Interviewer: The target is a DUF3168 domain-containing protein from Eggerthella lenta, with this sequence: MIADEIMRASGIEHCYGGWYPKKAPAKPYAVVLDEATSRGADLKNLIEDHSVTVEVYTSKSQDPAVESVARALDAAGVPNDRSEPVWIESEKTYMTAFYYSLSVKKGI

The starting nanobody, numbered sequentially along its chain, is: EVQLVESGGGVVQPGGSLRLSCVASRIIIDYYFIAWYRQTPGNQRDWLATIFYSGSTVYADSVKGRFTVSRDNAKNTVYLQMNSLRPEDTALYYCRDGIGNYWGQGTLVTVSS

The predicted pose of the binder on its target:
């Protein structure tokens, strides 16, 4: 998947397609949520629209891992929005989110 | 570290076609996506298209339907097929890998009547 390929280029430990099934790894790490819907013409689903969220979890509010993800998205030419770091009290961690969208043609 | 070499540029009339090549000097096992950019004098480089290891492709709106990216893994080469060329496509064309740290010298495309 495109989102997984971009995250591999960032070098950041990540879980594609949802949360880790067991204990999350040591920070920094990321969780990738890739929500796909299909559309097309003539009653066929020819185009797949992806709404992707990358949640980067870090010990500090300003962590190089966030920039590593940003660099990988830039290298792929993918326009994206980045949140401010947010403290998540229940998890005792900072999280920075990246949001982007892609449209891909099925079967190509 | 991957070195990328662009070729295939030239002079063509409006409405014409060219195929650019991007040859990778090494196989990058961990990072497979390759992106095409172009630059006109005095401007920043503009992203055009990316091909991912999966074979998925994404394009900038300015080139959708006219440009196609493809890959030949046996030759470690990515291609940019450019059709229906316009004068505004005149630029120096570059490829970039997923590491994003290397830009070659580029290949010049001139579209003029």
């Amino acid at each position: 998947m495109i989102a997984d390929e971009i995250m591999r280029a960032s070098g950041i430990e990540h879980c594609y397609g949802g949360w880790y099934p067991k204990k999350a790894p040591a920070k920094p790490y990321a969780v990738v949520l890739d929500e796909a819907t299909s559309r097309g013409a003539d009653l066929k689903n020819l185009i797949e629209d992806h709404s992707v969220t990358v949640e980067v979890y870090t010990s500090k509010s300003q962590d190089p891992a966030v920039e590593s993800v940003a660099r990988a998205l830039d290298a792929a030419g993918v326009p994206n929005d980045r949140s401010e770091p947010v403290w998540i009290e229940s998890e005792k961690t900072y999280m920075t989110a990246f949001y982007y969208s892609l449209s891909v043609k099925k079967g190509i | 570290e991957v070195q990328l070499v662009e070729s295939g540029g030239g002079v063509v009339q409006p409405g014409g076609s060219l195929r650019l090549s991007c040859v990778a000097s090494r196989i990058i096992i961990d990072y497979y996506f390759i992106a095409w950019y172009r630059q006109t004098p005095g401007n920043q480089r503009d992203w055009l298209a990316t091909i991912f290891y999966s074979g998925s492709t994404v394009y900038a709106d300015s080139v959708k339907g006219r440009f196609t990216v493809s890959r030949d893994n046996a030759k470690n080469t990515v291609y940019l097929q450019m059709n229906s060329l316009r004068p505004e496509d005149t630029a120096l064309y570059y490829c970039r890998d997923g590491i994003g740290n290397y830009w070659g010298q580029g290949t010049l495309v001139t579209v003029s009547s």

Designer: All structures and changes in binding here are a computational model's predictions, not measurements.

Interviewer: The first round is F52Y, in the binder's CDR2. How does it fare?

Designer: It ranks worse than the starting design, which remains the incumbent, our best so far. Phe52 packs against the target's helical residues Ile2, Glu5, Ile6 and Ala76. The tyrosine variant cannot be placed confidently on the target, so I can only infer that this largely hydrophobic patch has no room or partner for an added hydroxyl.

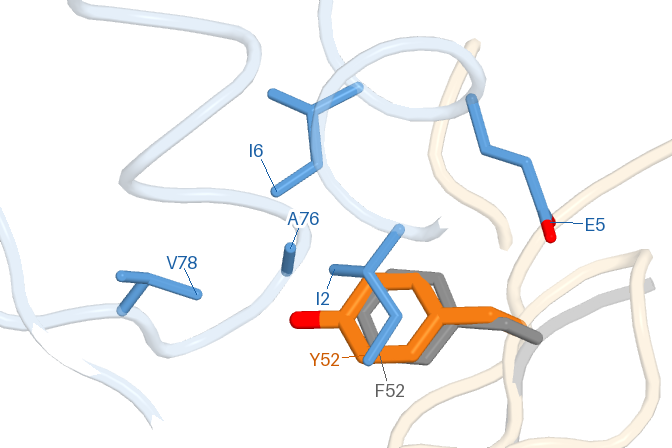
F52Y laid onto the earlier pose near Ile2, Glu5, Ile6 and Ala76, with the old side chain gray, the new one orange and target residues blue. Dashes in these pictures mark polar contacts in a single prediction; only those that persist from model to model count as bonds in the text.

Interviewer: What about F33L, in CDR1?

Designer: Predicted affinity is lower. Phe33 rests on the target's Ile6, Ala9, Ala75 and Ala76, while the leucine variant has no reliable pose. Alanines offer a shallow nonpolar surface, which a broad ring may cover better than leucine does.

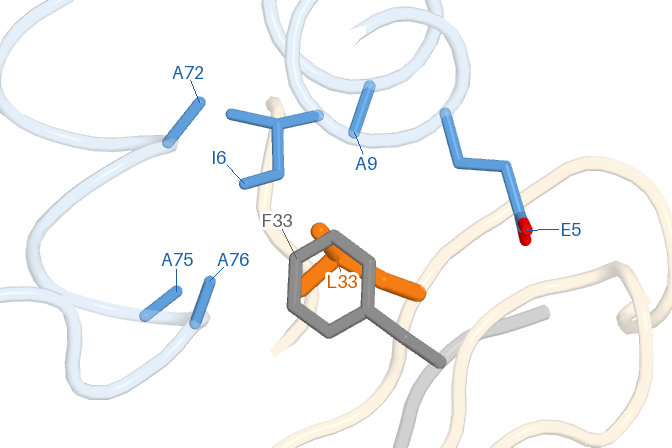
F33L with the target's Ile6, Ala9, Ala75 and Ala76.

Interviewer: And Y31D, also in CDR1?

Designer: It ranks about the same, and the incumbent stays. Tyr31 packs against the target's Arg8, which the shorter aspartate only grazes, and the binder's Phe52 loses its packing on Ala76. Opposite charges might suggest a salt bridge to Arg8, but none appears. The tyrosine's packing seems to contribute little.

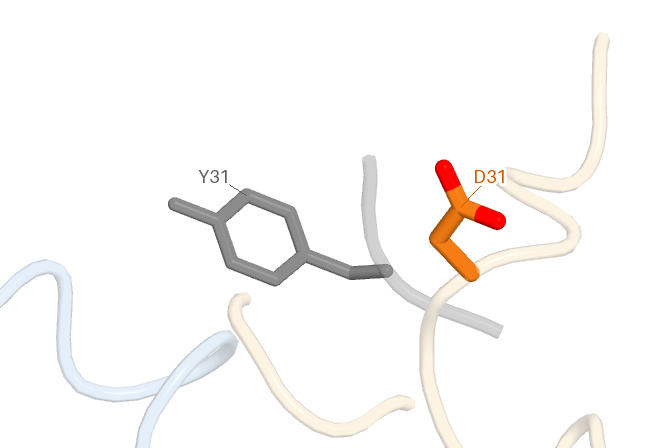
Y31D with the old binder laid onto the new pose and no target residue close enough to draw.

Interviewer: What does F33I do?

Designer: It is predicted to bind worse. Phenylalanine's packing on the target's Ile6 and nearby alanines gives way to an uncertain pose. Isoleucine is just as hydrophobic, so, as with leucine, the shortfall is probably one of shape and reach.

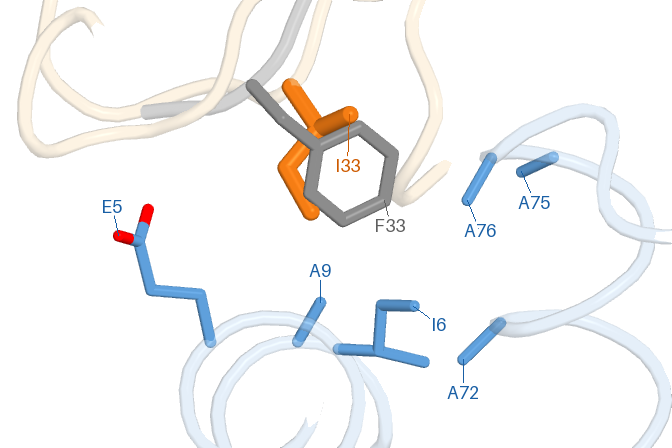
F33I with the target's Ile6, Ala9, Ala75 and Ala76.

Interviewer: How does S54R, in CDR2, compare?

Designer: Predicted affinity falls. Ser54 hydrogen-bonds to the target's Glu5 through both its backbone and its hydroxyl. Arginine could in principle pair with a glutamate, but the model finds no convincing arrangement. A long side chain may be unable to reproduce serine's close-range bonding.

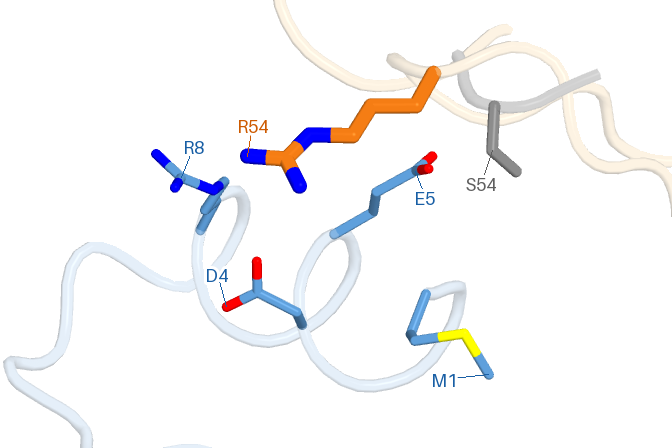
S54R with the target's Met1, Asp4, Glu5 and Arg8.

Interviewer: What happens with F52N?

Designer: This is expected to be a weaker binder. It trades the ring lying on the target's Ile2 and Ile6 for a small polar amide, and the resulting pose is unreliable. Asparagine would presumably leave those isoleucines poorly covered.

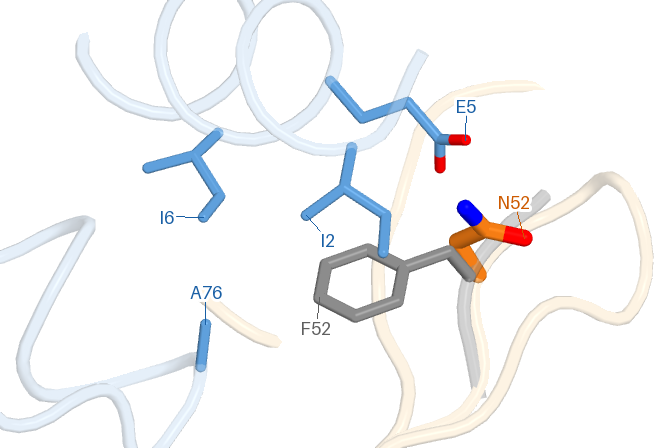
F52N laid onto the earlier pose, with the target's Ile2, Glu5, Ile6 and Ala76.

Interviewer: Take T50L, in CDR2.

Designer: That replacement ranks worse. Thr50 makes a hydrogen bond to the backbone of the target's Ala76. Leucine has no hydroxyl to offer and is bulkier, and either difference could be why the variant cannot be positioned with confidence.

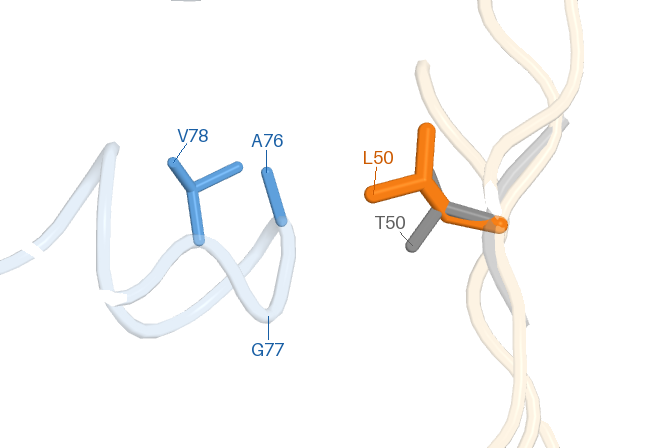
T50L laid onto the earlier pose, with the target's Ala76, Gly77 and Val78.

Interviewer: How about F33K?

Designer: Predicted affinity drops below the incumbent's. The variant has no trustworthy pose, but lysine would bring a charge to the nonpolar patch where Phe33 meets the target's Ile6 and alanines. It also lacks the flat ring, as leucine and isoleucine do, which may be their shared problem.

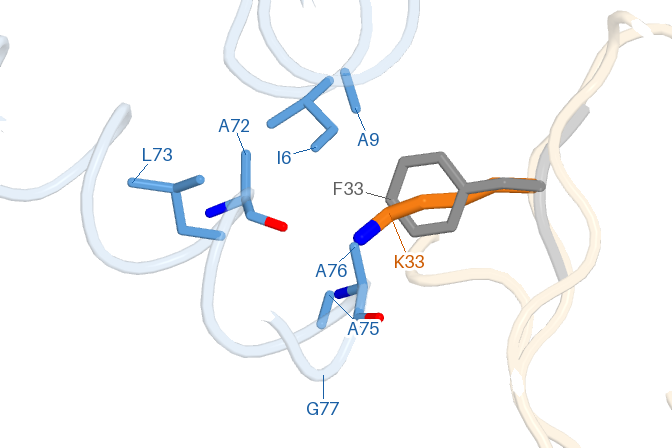
F33K laid onto the earlier pose, with the target's Ile6, Ala9, Ala75 and Ala76.

Interviewer: What comes of A35W, in CDR1?

Designer: It is predicted to bind worse. Ala35 only brushes the target's Ala75, and the tryptophan variant settles into no clear pose. A light contact need not mean spare room: the large indole probably crowds the target helix or neighboring binder side chains.

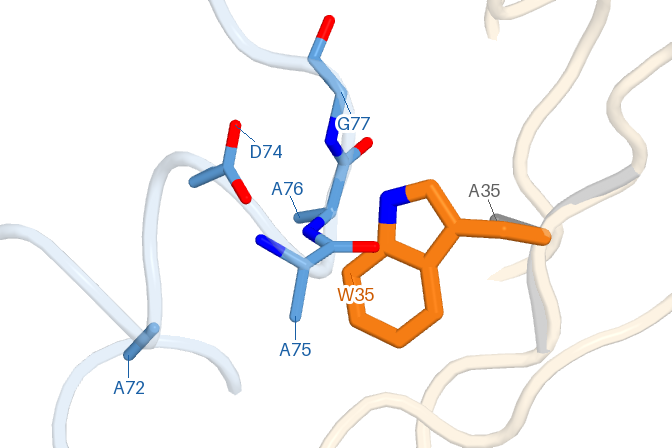
A35W laid onto the earlier pose, with the target's Asp74, Ala75 and Ala76.

Interviewer: And F52W?

Designer: It ranks worse. Tryptophan is aromatic, yet the model cannot dock this variant with any certainty. Taken with tyrosine, that suggests the space Phe52 occupies among the target's Ile2, Glu5, Ile6 and Ala76 does not welcome anything larger.

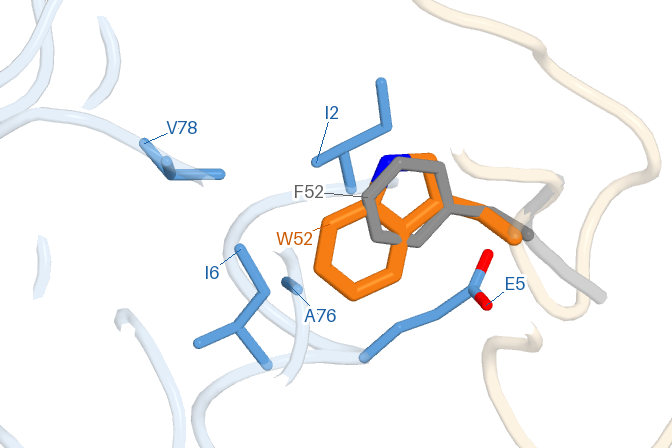
F52W laid onto the earlier pose, with the target's Ile2, Glu5, Ile6 and Ala76.

Interviewer: What does F52L give?

Designer: Lower predicted affinity, so the starting design is still the incumbent. Leucine keeps the nonpolar character suited to the target's Ile2 and Ile6, but its pose is doubtful. Larger and smaller replacements both lose here, so I infer that phenylalanine's particular shape matters.

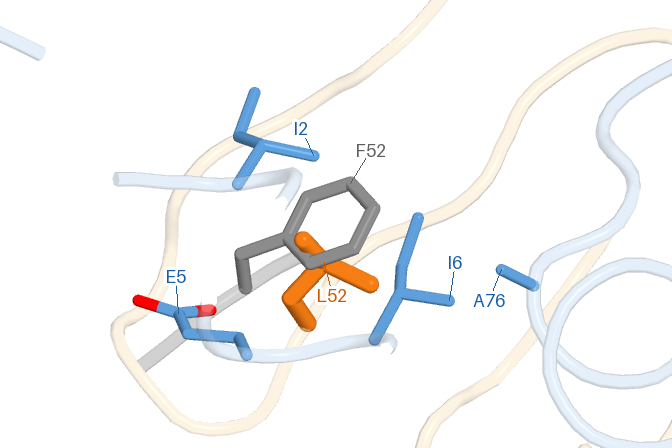
F52L with the target's Ile2, Glu5, Ile6 and Ala76.

Interviewer: How does V58T, in CDR2, fare?

Designer: It ranks far better and becomes the incumbent. Val58 makes only glancing contact with the target's Ile2 and the strand residues Leu102, Ser103 and Val104. Thr58 packs on Leu102 and hydrogen-bonds to the backbone of Ser103. Threonine is nearly valine's shape, with a hydroxyl in place of a methyl, which plausibly lets it satisfy an exposed backbone group without adding bulk.

Interviewer: Does anything shift around it?

Designer: The binder's Phe52 exchanges packing on Ala76 for Leu102, and its Ser56 moves from Ile2 to Val104. Framework residue Tyr37 gains a hydrogen bond to the backbone of the target's Ala75. CDR2 seems to engage the strand more fully, so the gain may reach beyond the new threonine bond.

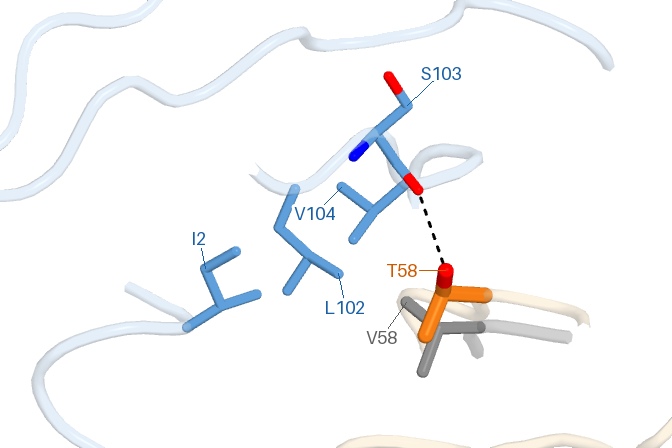
V58T with the target's Ile2, Leu102, Ser103 and Val104.

Interviewer: With Thr58 carried forward, what does S54N do?

Designer: Predicted affinity falls sharply. Ser54's backbone and side-chain bonds to the target's Glu5 give way to a pose the model cannot pin down. Asparagine can donate hydrogen bonds, as arginine can, so serine's small size and hydroxyl placement are probably what suit this spot.

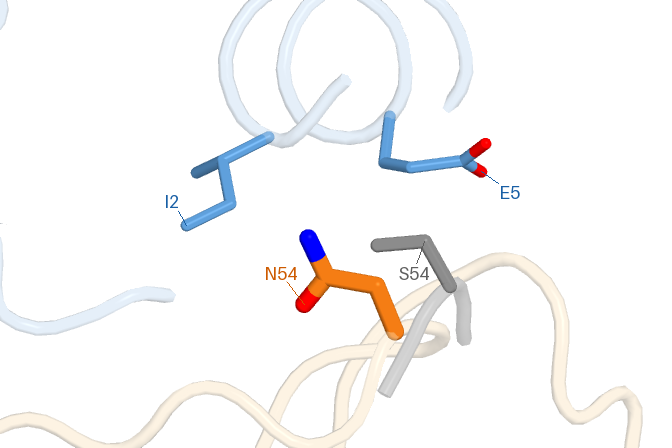
S54N with the target's Ile2 and Glu5.

Interviewer: And F52S?

Designer: It is expected to be a much weaker binder. In the incumbent, Phe52 links the target's helical Ile2, Glu5 and Ile6 with Leu102 on the strand. The serine variant has no dependable pose, and so small a side chain would likely leave a gap between those surfaces.

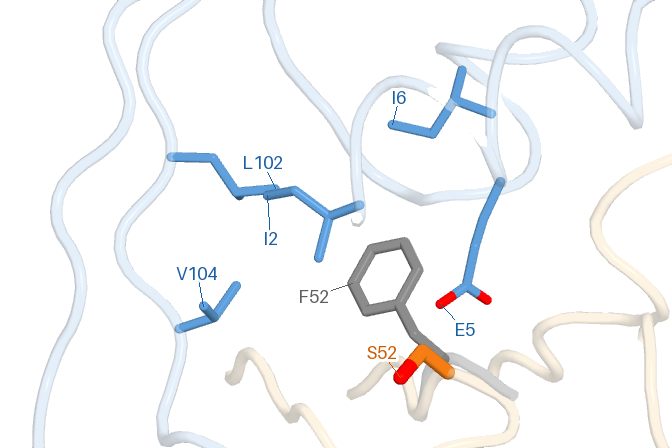
F52S laid onto the earlier pose, with the target's Ile2, Glu5, Ile6, Leu102 and Val104.

Interviewer: What about R96K, in CDR3?

Designer: It ranks far worse. Arg96 forms a salt bridge with the target's Asp74 and packs on Ala75. Lys96 loses the bridge and scarcely reaches Ala75, while the binder's Tyr53 stops packing on Glu5. The charge is unchanged, which points to arginine's reach and flat guanidinium group as the important features.

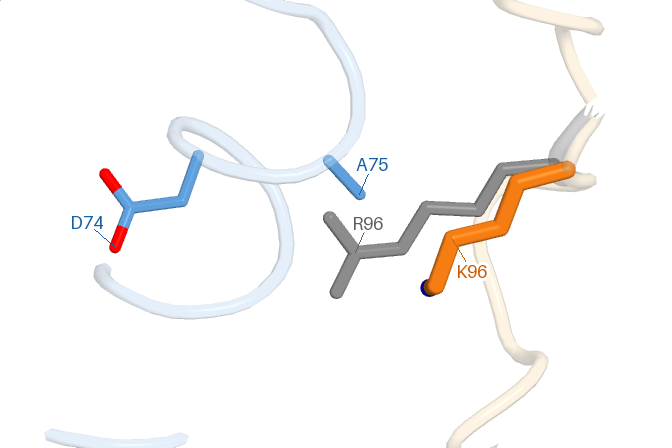
R96K with the target's Asp74 and Ala75.

Interviewer: How does G55N, in CDR2, compare?

Designer: Predicted affinity is essentially unchanged, and the replacement is not kept. Gly55 skims the target's Lys105, Lys106 and Gly107, and Asn55 only skims Lys105 and Gly107. The position appears to sit at the rim, where an amide fits but finds no partner.

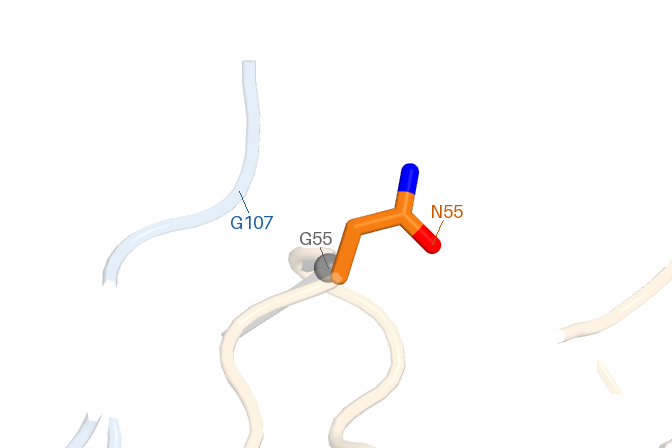
G55N with the target's Gly107.

Interviewer: What happens with Y53P, also in CDR2?

Designer: It is predicted to bind better and becomes the incumbent. Tyr53 packs on the target's Glu5 and Arg8, hydrogen-bonds to Arg8, and bonds to Glu5 through its backbone. Pro53, which has no backbone NH, keeps only the packing on Glu5. Elsewhere in the binder, Tyr31 regains its packing on Arg8, and framework Trp47 packs on Ala76 and recovers a hydrogen bond to its backbone. The local contacts do not explain the gain. Proline may hold the loop in a favorable shape, or removing the tyrosine may let its neighbors settle.

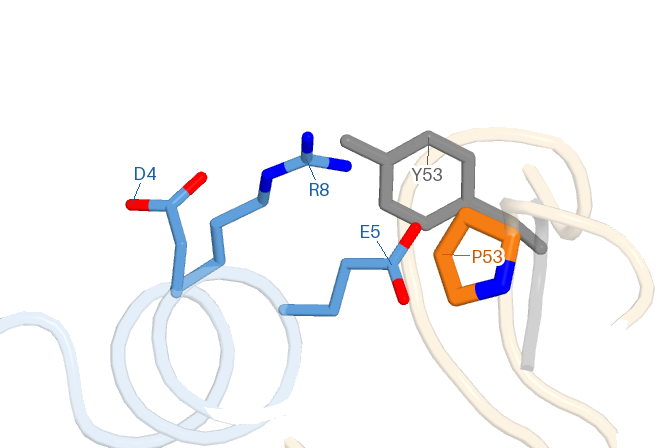
Y53P with the target's Asp4, Glu5 and Arg8.

Interviewer: Which design is best overall?

Designer: The one carrying V58T+Y53P. It ranks far better than the start, though its predicted interface is only moderately confident. Its sequence is: EVQLVESGGGVVQPGGSLRLSCVASRIIIDYYFIAWYRQTPGNQRDWLATIFPSGSTTYADSVKGRFTVSRDNAKNTVYLQMNSLRPEDTALYYCRDGIGNYWGQGTLVTVSS

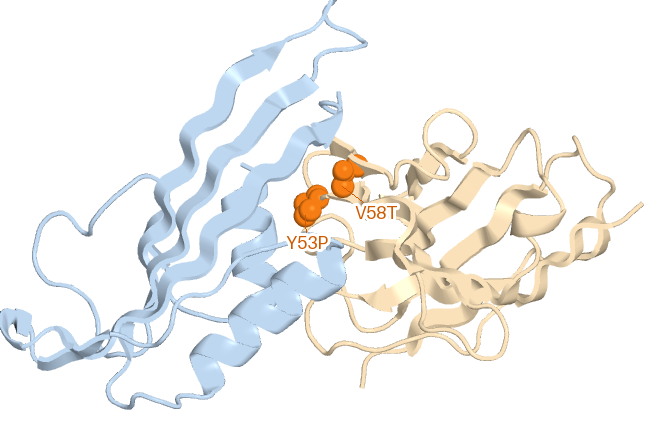
The whole final complex, target pale blue and binder pale orange, with the side chains from V58T+Y53P as orange spheres.

Interviewer: So what does this target want from a binder?

Designer: The predictions favor phenylalanine at binder positions 33 and 52, covering the target's Ile6 and helical alanines, with Phe52 also reaching Ile2 and Leu102. Around that core they favor precisely placed polar groups: Ser54 at Glu5, Arg96 at Asp74, Thr50 at the Ala76 backbone, and Thr58 at the Ser103 backbone, which brings the large gain. Proline is preferred to tyrosine at 53. The binder's Tyr37 and Trp47 bond to the backbone along Asp74 to Ala76, and its Thr57 pairs backbone to backbone with Lys105, though no round tests these directly.

Positions 31 and 55 tolerate the replacements tried, without benefit. The predictions argue against exchanging either phenylalanine, even for another ring or hydrophobe, against adding bulk at 35, 50 or 54, and against treating lysine as a stand-in for Arg96.